A two-helix minibinder against a Bacteroidota DUF1795 domain, residue by residue

The target is a DUF1795 domain-containing protein from Bacteroidota, and the binder is a designed minibinder of 63 residues. Every structure and every binding outcome below is a computed estimate; none has been measured.

Target sequence: MRKLLLILSVLTFSLCSCGQDYKEYNFKDIGLHINLPDKFVFQDTFPKPSFLDANGRQITDKTKLQNLEADLMKGLLVVSSPDRNNTASFNLAMKTAKTGNLEEYYDFSKDMQQLMAKQQMNNFDTASSVLTADGIKVQKFMTCATNAIPTQYGGIYLAQVGKYFLVIKADYTDKKFGEEIEKAIQTAKFD

Starting design: MRKKIIAYLIVMLVFVFSYLANLYARGSPASEKEIKELEKRLLEIKIELLKEIEEEEKEEEKQ

Predicted starting complex, target first:
């Protein structure tokens, strides 16, 4: 009887826990390790600008623009929920002598997030906070448009990682999606 | 100062890129026009960034 109850307990616990498996993403260039639910959909289709002249022909100085992208910003990962209504993007912005500092990036990011939130709803709440990820300070800014149906959340997470700025943008209506993104950030490891 | 303009443009680049990625994830036909407008905006931001960086490099070489 006791052994049967222990087996049922283990099976019940396993059923309650088996709804969520995780996949590790390893970005060796910055030594970043994050874990996200396996059910999240990896997006391999990113927007790519078209460079056409007045005659509809491709601009031949495409290499300058490609080099600019590689030098200033790199998209690491875009994931979405299974229904594709919730997304998060993980990006690097290169820290150079030509760019601002972390505080300037954060101030501009807060302004931009509020501008984007206002495009959806005139009224929204804001919250600023600080997290830690493997000893690295992470600045968080969220907007919440509670008058939207469903409620729309948008936010940024910003950290300096060596010579890079890690910029994470999350946009969602499902609070559980947002909790998983923040958990991935809070449990991230840096080599 | 030009360095602040460059930083602002990089933040804008990240935000526009992230918004486009969100629209692509949703895949709605109603957003197709908005996607095209934002792709054009993304290109404009990259071109402006290139110009500002080249001008900053020229000014630093004069010093």
């Amino acid at each position: 009887m006791r052994k049967l109850l222990l087996i049922l307990s283990v099976l019940t616990f396993s059923l309650c826990s088996c709804g969520q498996d995780y996949k590790e993403y390893n970005f060796k260039d910055i030594g970043l390790h994050i874990n996200l639910p396996d059910k999240f959909v990896f997006q391999d289709t990113f927007p790519k600008p078209s460079f056409l002249d007045a005659n509809g022909r491709q601009i031949t100085d495409k290499t300058k623009l490609q080099n600019l992208e590689a030098d200033l910003m790199k998209g690491l990962l875009v994931v979405s929920s299974p229904d594709r209504n919730n997304t998060a993007s993980f990006n690097l912005a290169m820290k150079t002598a030509k760019t601002g500092n972390l505080e300037e990036y954060y101030d501009f990011s807060k302004d931009m997030q509020q501008l984007m939130a206002k495009q959806q709803m005139n009224n929204f709440d804001t919250a600023s906070s600080v997290l830690t990820a493997d000893g690295i300070k992470v600045q968080k800014f969220m907007t919440c448009a509670t008058n939207a149906i469903p409620t729309q959340y948008g936010g940024i997470y910003l950290a300096q990682v060596g010579k890079y700025f890690l910029v994470i943008k999350a946009d969602y209506t499902d609070k559980k999606f947002g909790e998983e993104i923040e958990k991935a950030i809070q449990t991230a490891k840096f080599d | 100062m030009r360095k602040k303009i460059i930083a602002y443009l990089i933040v804008m680049l990240v935000f526009v890129f992230s918004y486009l990625a969100n629209l692509y994830a949703r895949g709605s036909p109603a957003s197709e026009k908005e996607i095209k407008e934002l792709e054009k905006r993304l290109l404009e931001i990259k071109i402006e960034l290139l110009k500002e960086i080249e001008e900053e490099e020229k000014e630093e070489e004069k010093q």

The starting design sits on the target with two helices. The first, rich in hydrophobic residues, supplies most of the contacts. Its F15 lies against a patch made by the target's M112, Q113, M116, I156 and K169, its F17 against the target's F46 and M73, and its Y24 against the target's T45, F46 and P47. Near the end of this helix, polar binder residues meet polar target residues: S18 hydrogen-bonds to S89 and N22 to T87. The second helix is more highly charged. Its K46 and E54 form salt bridges with the target's E69 and K64, while L49 and I53 rest on the target's L72. Each variant below is compared with the working design, the best found up to that point, which at first is the starting design.

The first variant carries L43->T, on the second helix. L43 makes only slight contact with the target's S50. The variant scores level with the working design, which stays as it is. T43 hydrogen-bonds to the backbone of S50, and this small polar gain probably offsets the loss of a greasy side chain that was doing little.

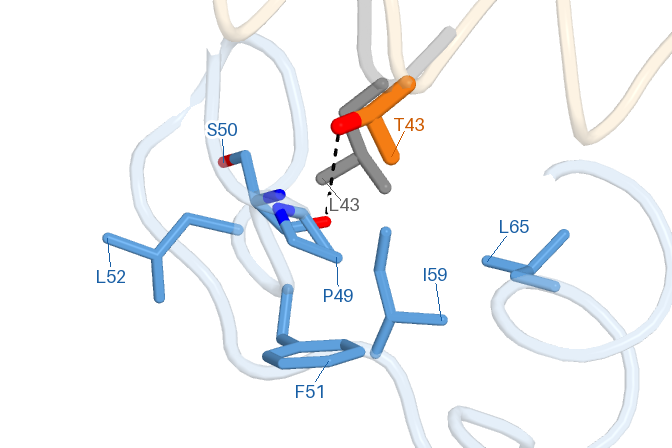
L43->T on the binder, with the old side chain in gray, the new one in orange and the target's P49, S50, F51, L52, I59 and L65 in blue. Throughout, dashed lines are the polar contacts of just the one model drawn; some don't hold up in repeat predictions, and the text doesn't count them.

Next comes K4->H, near the start of the first helix, where K4 lies against the target's E104. The predicted binding is essentially unchanged, and K4 is kept. H4 still touches E104 and hydrogen-bonds to it, so a polar partner for this acidic residue remains, which may be why so little changes.

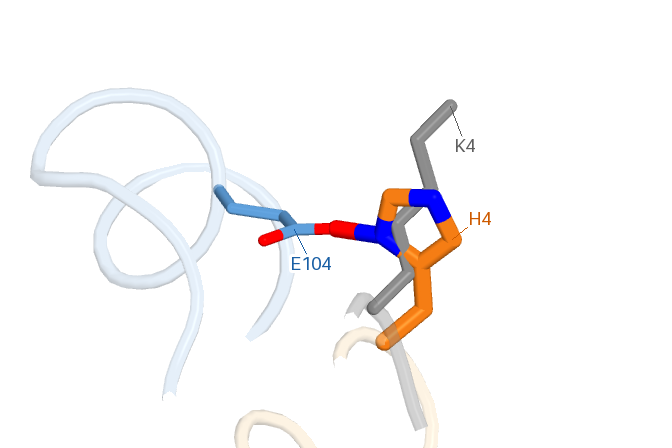
K4->H on the binder, beside the target's E104.

Two mutations on the second helix follow together, K46->R and L49->K. K46 touches the target's P49 and forms a salt bridge with E69; L49 packs against L72. The pair scores far below the working design and is dropped. The model gives no dependable placement for either new side chain, so there are no new contacts to read. K46->R keeps the positive charge, whereas L49->K puts a charge where a hydrophobic residue met a leucine. That is a plausible source of the harm, but the two were not tested apart.

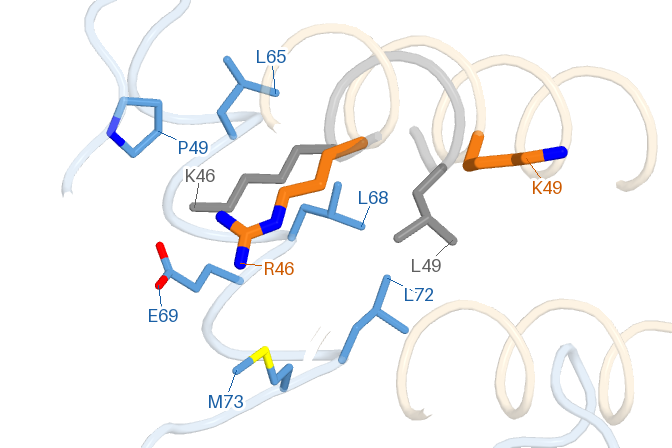
K46->R and L49->K laid onto the earlier design's pose, near the target's P49, L65, L68, E69, L72 and M73.

The next variant joins F15->Y on the first helix to K46->L on the second. F15 packs against the target's S109, M112, Q113, M116, I156 and K169, and K46 has the contacts just described. This variant scores far above the starting design and becomes the working design. Y15 keeps most of the old packing, though not the contact with S109, and adds a hydrogen bond to Q113. L46 gives up the salt bridge and packs on F51 and E69. Elsewhere, the binder's S18 now bonds to S89 through its backbone and also hydrogen-bonds to N91. A tyrosine suits a patch that is greasy with a polar edge, and a leucine suits F51, but how much each mutation contributes is unknown.

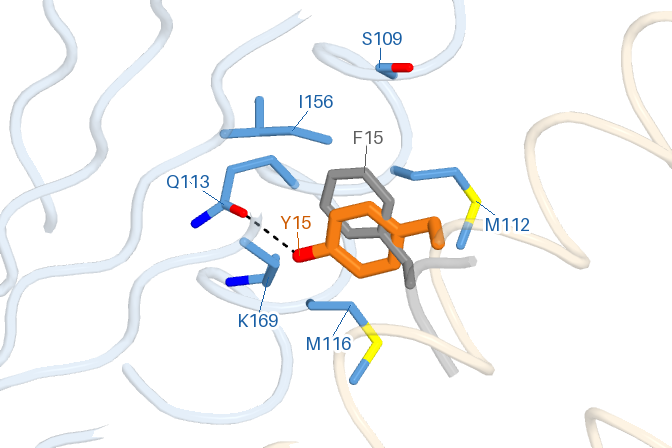
F15->Y on the binder, among the target's S109, M112, Q113, M116, I156 and K169.

S18->E and Y24->F are then tried together on the first helix. S18 makes the bonds to S89 and N91 and touches K169; Y24 packs on the target's F46 and P47. The combination is expected to hurt binding badly, and the working design stands. Neither new residue is placed with confidence. The larger, charged glutamate may fit poorly where a small serine sat, although the effect cannot be assigned to one mutation.

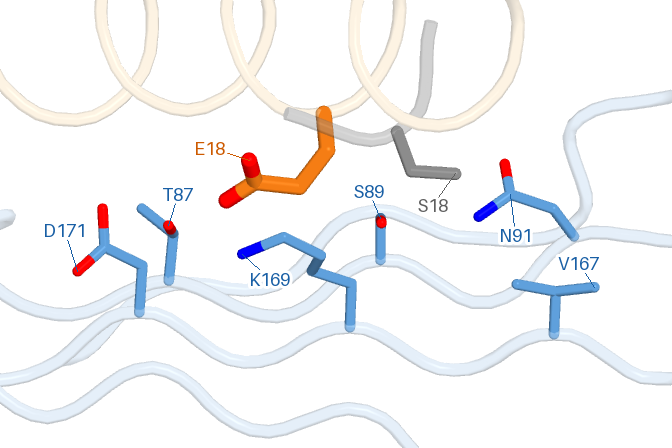
S18->E on the binder, near the target's T87, S89, N91, V167, K169 and D171.

Another pair combines A7->E with Y15->T. A7 touches the target's T99 and shares a backbone-to-backbone hydrogen bond with K98, while Y15 holds the patch around M112 and M116. The outcome is about level, so neither mutation is carried forward. E7 reaches T99 and F108 and hydrogen-bonds to the backbone of G100, but it also lies near E104, which has the same charge. T15 keeps only M112. Gains and losses may cancel here, and the pairing hides which matters more.

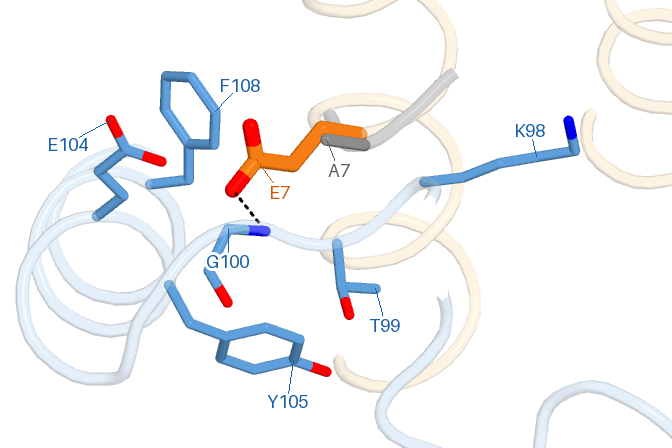
A7->E on the binder, near the target's K98, T99, G100, E104, Y105 and F108.

R26->D changes the residue just after the binder's Y24 and A25, where R26 lightly touches the target's R84, N85 and T87. The variant scores far below the working design, and R26 stays. D26 has no reliable predicted position. The mutation reverses the charge, yet a negative residue near R84 might have been thought favorable, so the contacts do not explain so large a loss.

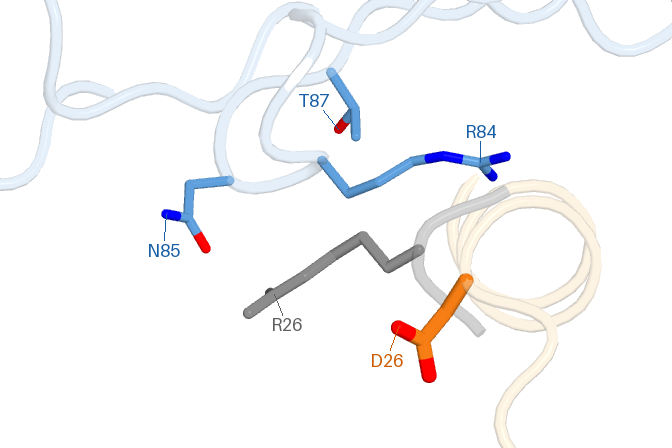
R26->D on the binder, near the target's R84, N85 and T87.

With L20->F, a leucine that packs on the target's P47 becomes a larger aromatic residue. Predicted binding falls sharply, and L20 is retained. F20 touches P49 instead of P47, and neighboring binder residues lose contacts: L13 with M73, F17 with N91, and Y24 with F46. The added bulk probably disturbs packing that the leucine allowed.

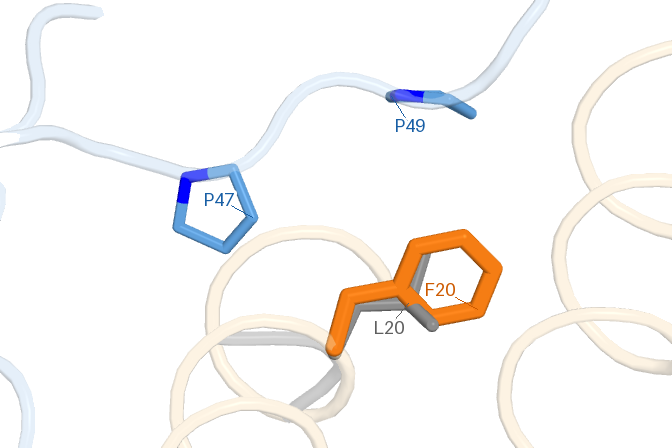
L20->F on the binder, near the target's P47 and P49.

The pair L13->F and S18->H changes a leucine that packs on the target's M73 along with the serine that bonds to S89 and N91. Far weaker binding is expected, and the pair is set aside. Neither new side chain has a trustworthy pose. Both are larger than the residues they replace, so crowding is a reasonable guess, with no way to divide the blame.

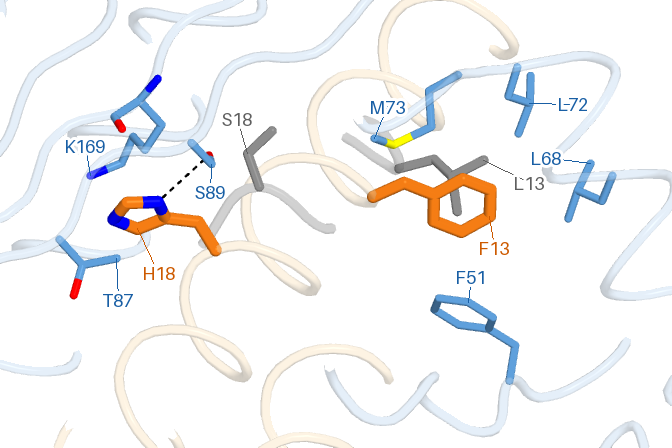
S18->H and L13->F on the binder, near the target's F51, L68, L72, M73, T87, S89 and K169.

A21->S is a small change on the first helix, at a residue that packs on the target's P47. The variant scores above the working design and replaces it. S21 still packs on P47 and shows no new hydrogen bond of its own to the target. Elsewhere, the binder's L13 gains L72, E39 gains a backbone-to-backbone hydrogen bond with S50, and L46 exchanges F51 for P49, while I53 loses L68. The contacts at position 21 do not themselves account for the gain.

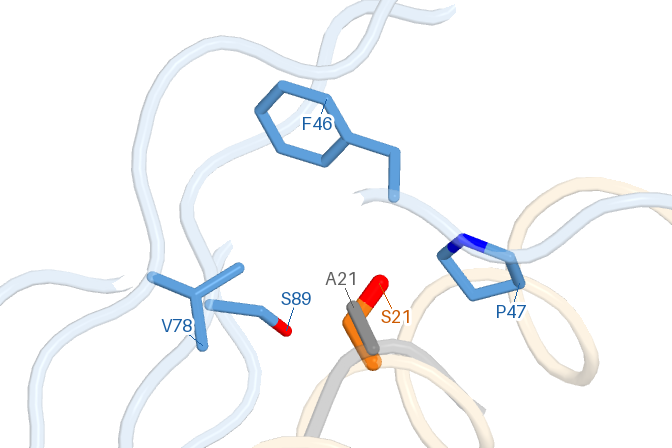
A21->S on the binder, near the target's F46, P47, V78 and S89.

In the next variant, Y19->Q, the original tyrosine packs on the target's M116 and K169 and hydrogen-bonds to Q120. The score is about the same, and Y19 remains. Q19 keeps only the contact with K169. Small shifts elsewhere include a new contact between the binder's Y8 and the target's M112. The ring at position 19 seems to add little that the complex cannot do without.

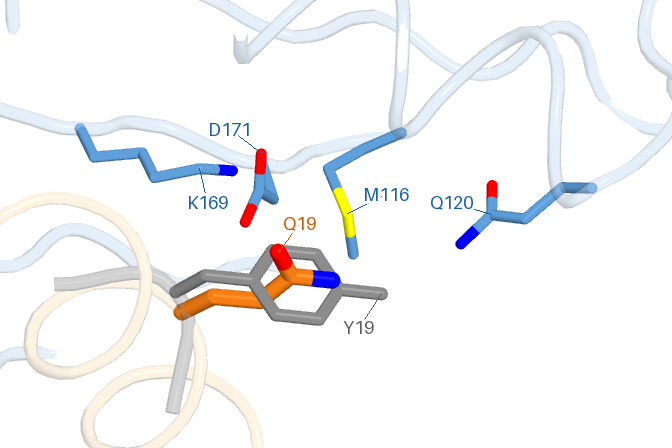
Y19->Q on the binder, near the target's M116, Q120, K169 and D171.

F17->H and S18->W alter two adjacent residues. F17 packs on the target's F46, P47, M73, G75 and N91; S18 bonds to S89 and N91 and touches K169. Together they are expected to hurt severely, and both original residues are kept. No confident contacts can be given for the replacements. Histidine is more polar than the phenylalanine it replaces among hydrophobic neighbors, and tryptophan is much larger than serine; either could be harmful, or both.

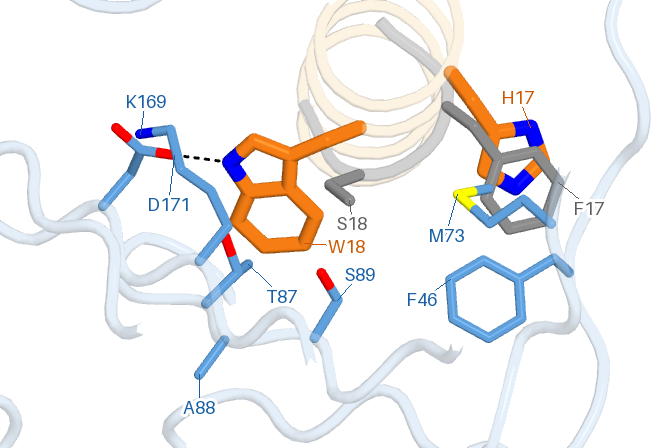
S18->W and F17->H on the binder, near the target's F46, M73, T87, A88, S89, K169 and D171.

L50->V trims a leucine on the second helix that packs on the target's K64, L65 and L68. Scoring is nearly unchanged, and the working design is not replaced. V50 keeps K64 and L65 but not L68, which the binder's I53 now touches. The shorter side chain is still hydrophobic, which probably explains the tolerance.

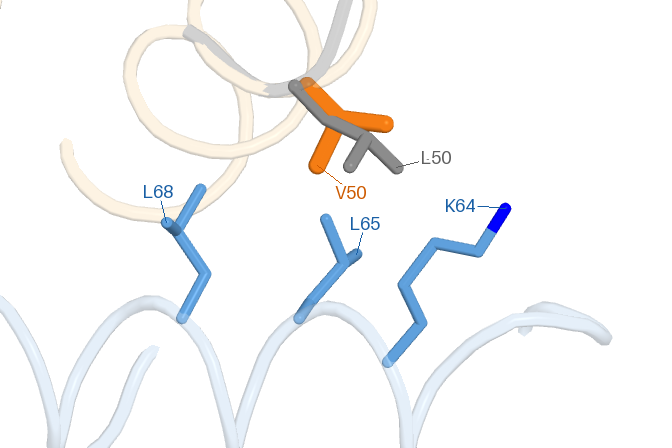
L50->V on the binder, near the target's K64, L65 and L68.

N22->D replaces an asparagine that packs on the target's T87 and A88, hydrogen-bonds to the backbones of S89 and K169, and also hydrogen-bonds to the side chains of S89 and D171. The predicted loss is large, and N22 stays. D22 keeps only its packing on T87 and lies close to D171. Two negative charges near each other, in place of a neutral residue with several hydrogen bonds, are the likely reason.

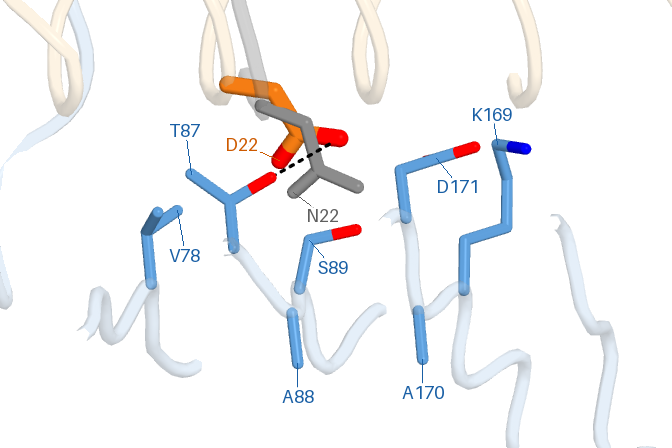
N22->D on the binder, near the target's V78, T87, A88, S89, K169, A170 and D171.

Y19->H returns to the position where the tyrosine meets M116, K169 and Q120. Again the outcome is about level, and the tyrosine is kept. H19 still packs on M116 and K169, and hydrogen-bonds to K169 and D171 in place of Q120. One set of polar contacts seems to substitute for another.

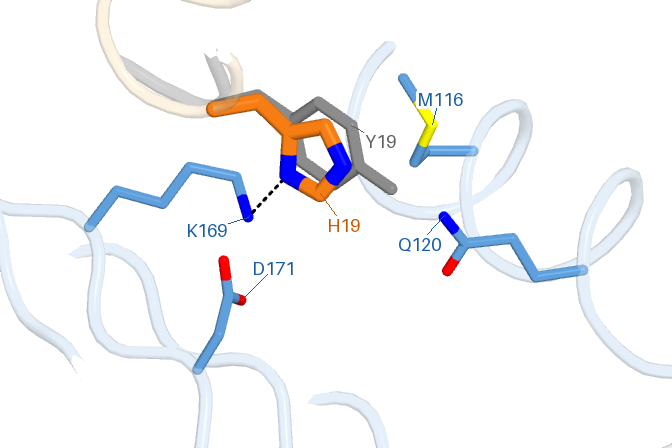
Y19->H on the binder, near the target's M116, Q120, K169 and D171.

Y15->R alters the tyrosine that packs on the target's M112, Q113, M116, I156 and K169 and hydrogen-bonds to Q113. The variant falls far below the working design and is not adopted. R15 has no confident placement. A positive charge among hydrophobic residues, and near the like-charged K169, probably fits badly.

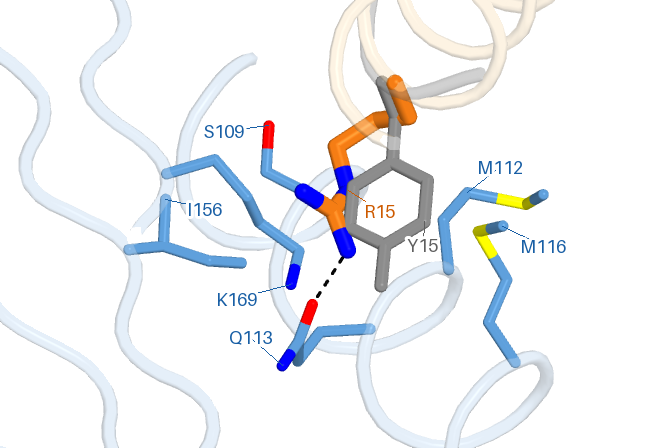
Y15->R on the binder, near the target's S109, M112, Q113, M116, I156 and K169.

The last variant pairs Y8->W with S21->M. Y8 packs on the target's F108 and S21 on P47. It scores below the working design, which therefore stands. W8 still packs on F108, while M21 touches F46 rather than P47. The binder's F17 loses both F46 and P47, and K4 loses its salt bridge with E104. The bulkier methionine may crowd F17, but the tryptophan cannot be cleared of blame.

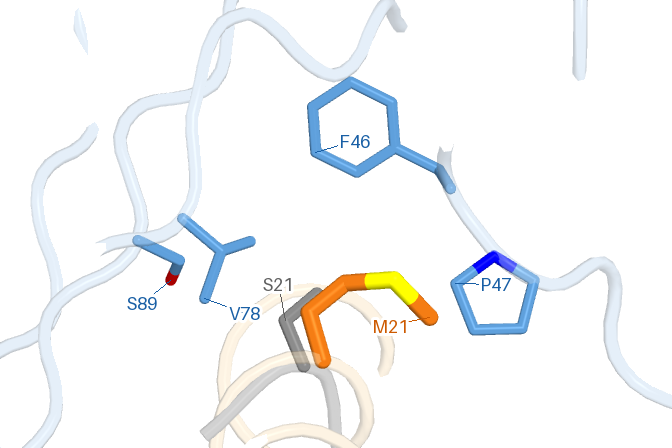
S21->M on the binder, near the target's F46, P47, V78 and S89.

The overall best is thus the starting design with F15->Y, K46->L and A21->S, and its predicted binding is far stronger than at the start.

Final design: MRKKIIAYLIVMLVYVFSYLSNLYARGSPASEKEIKELEKRLLEILIELLKEIEEEEKEEEKQ

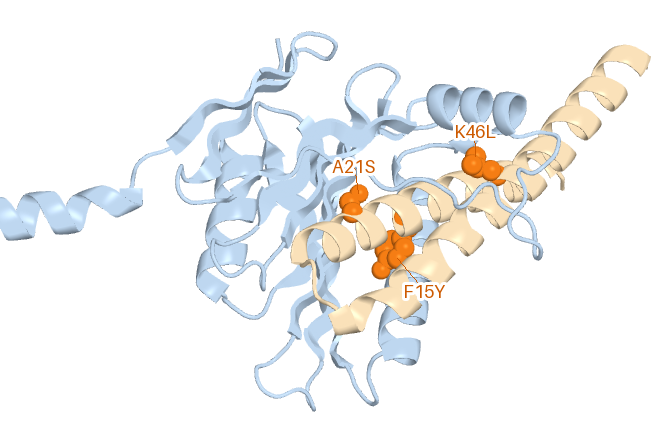
The whole final complex, with the target in pale blue, the binder in pale orange and the side chains that differ from the start as orange spheres.

What the predictions favor is a first helix that carries most of the interface. At position 15 they favor an aromatic residue over the patch around the target's M112, M116 and I156. Arginine there is costly, though threonine was tolerated alongside A7->E, and the gain from tyrosine came together with K46->L. Position 20 wants leucine rather than the bulkier phenylalanine. Position 22 wants the neutral, hydrogen-bonding asparagine, because an added negative charge sits near D171. Position 21 prefers a small residue: serine improves on alanine, while methionine appeared only in a losing pair. Position 26 favors arginine over aspartate, for reasons the contacts leave open.

Positions 17 and 18 probably want a phenylalanine and a small serine, but every replacement there was tested beside another mutation. Position 19 is forgiving, accepting tyrosine, glutamine or histidine, and position 4 accepts lysine or histidine opposite E104. On the second helix, positions 43 and 50 tolerate smaller side chains, and a leucine at 46 belongs to the best design, though its own share is unproven. The main things to avoid are charge placed against the hydrophobic patch, negative charge beside D171, and extra bulk where the first helix fits closely.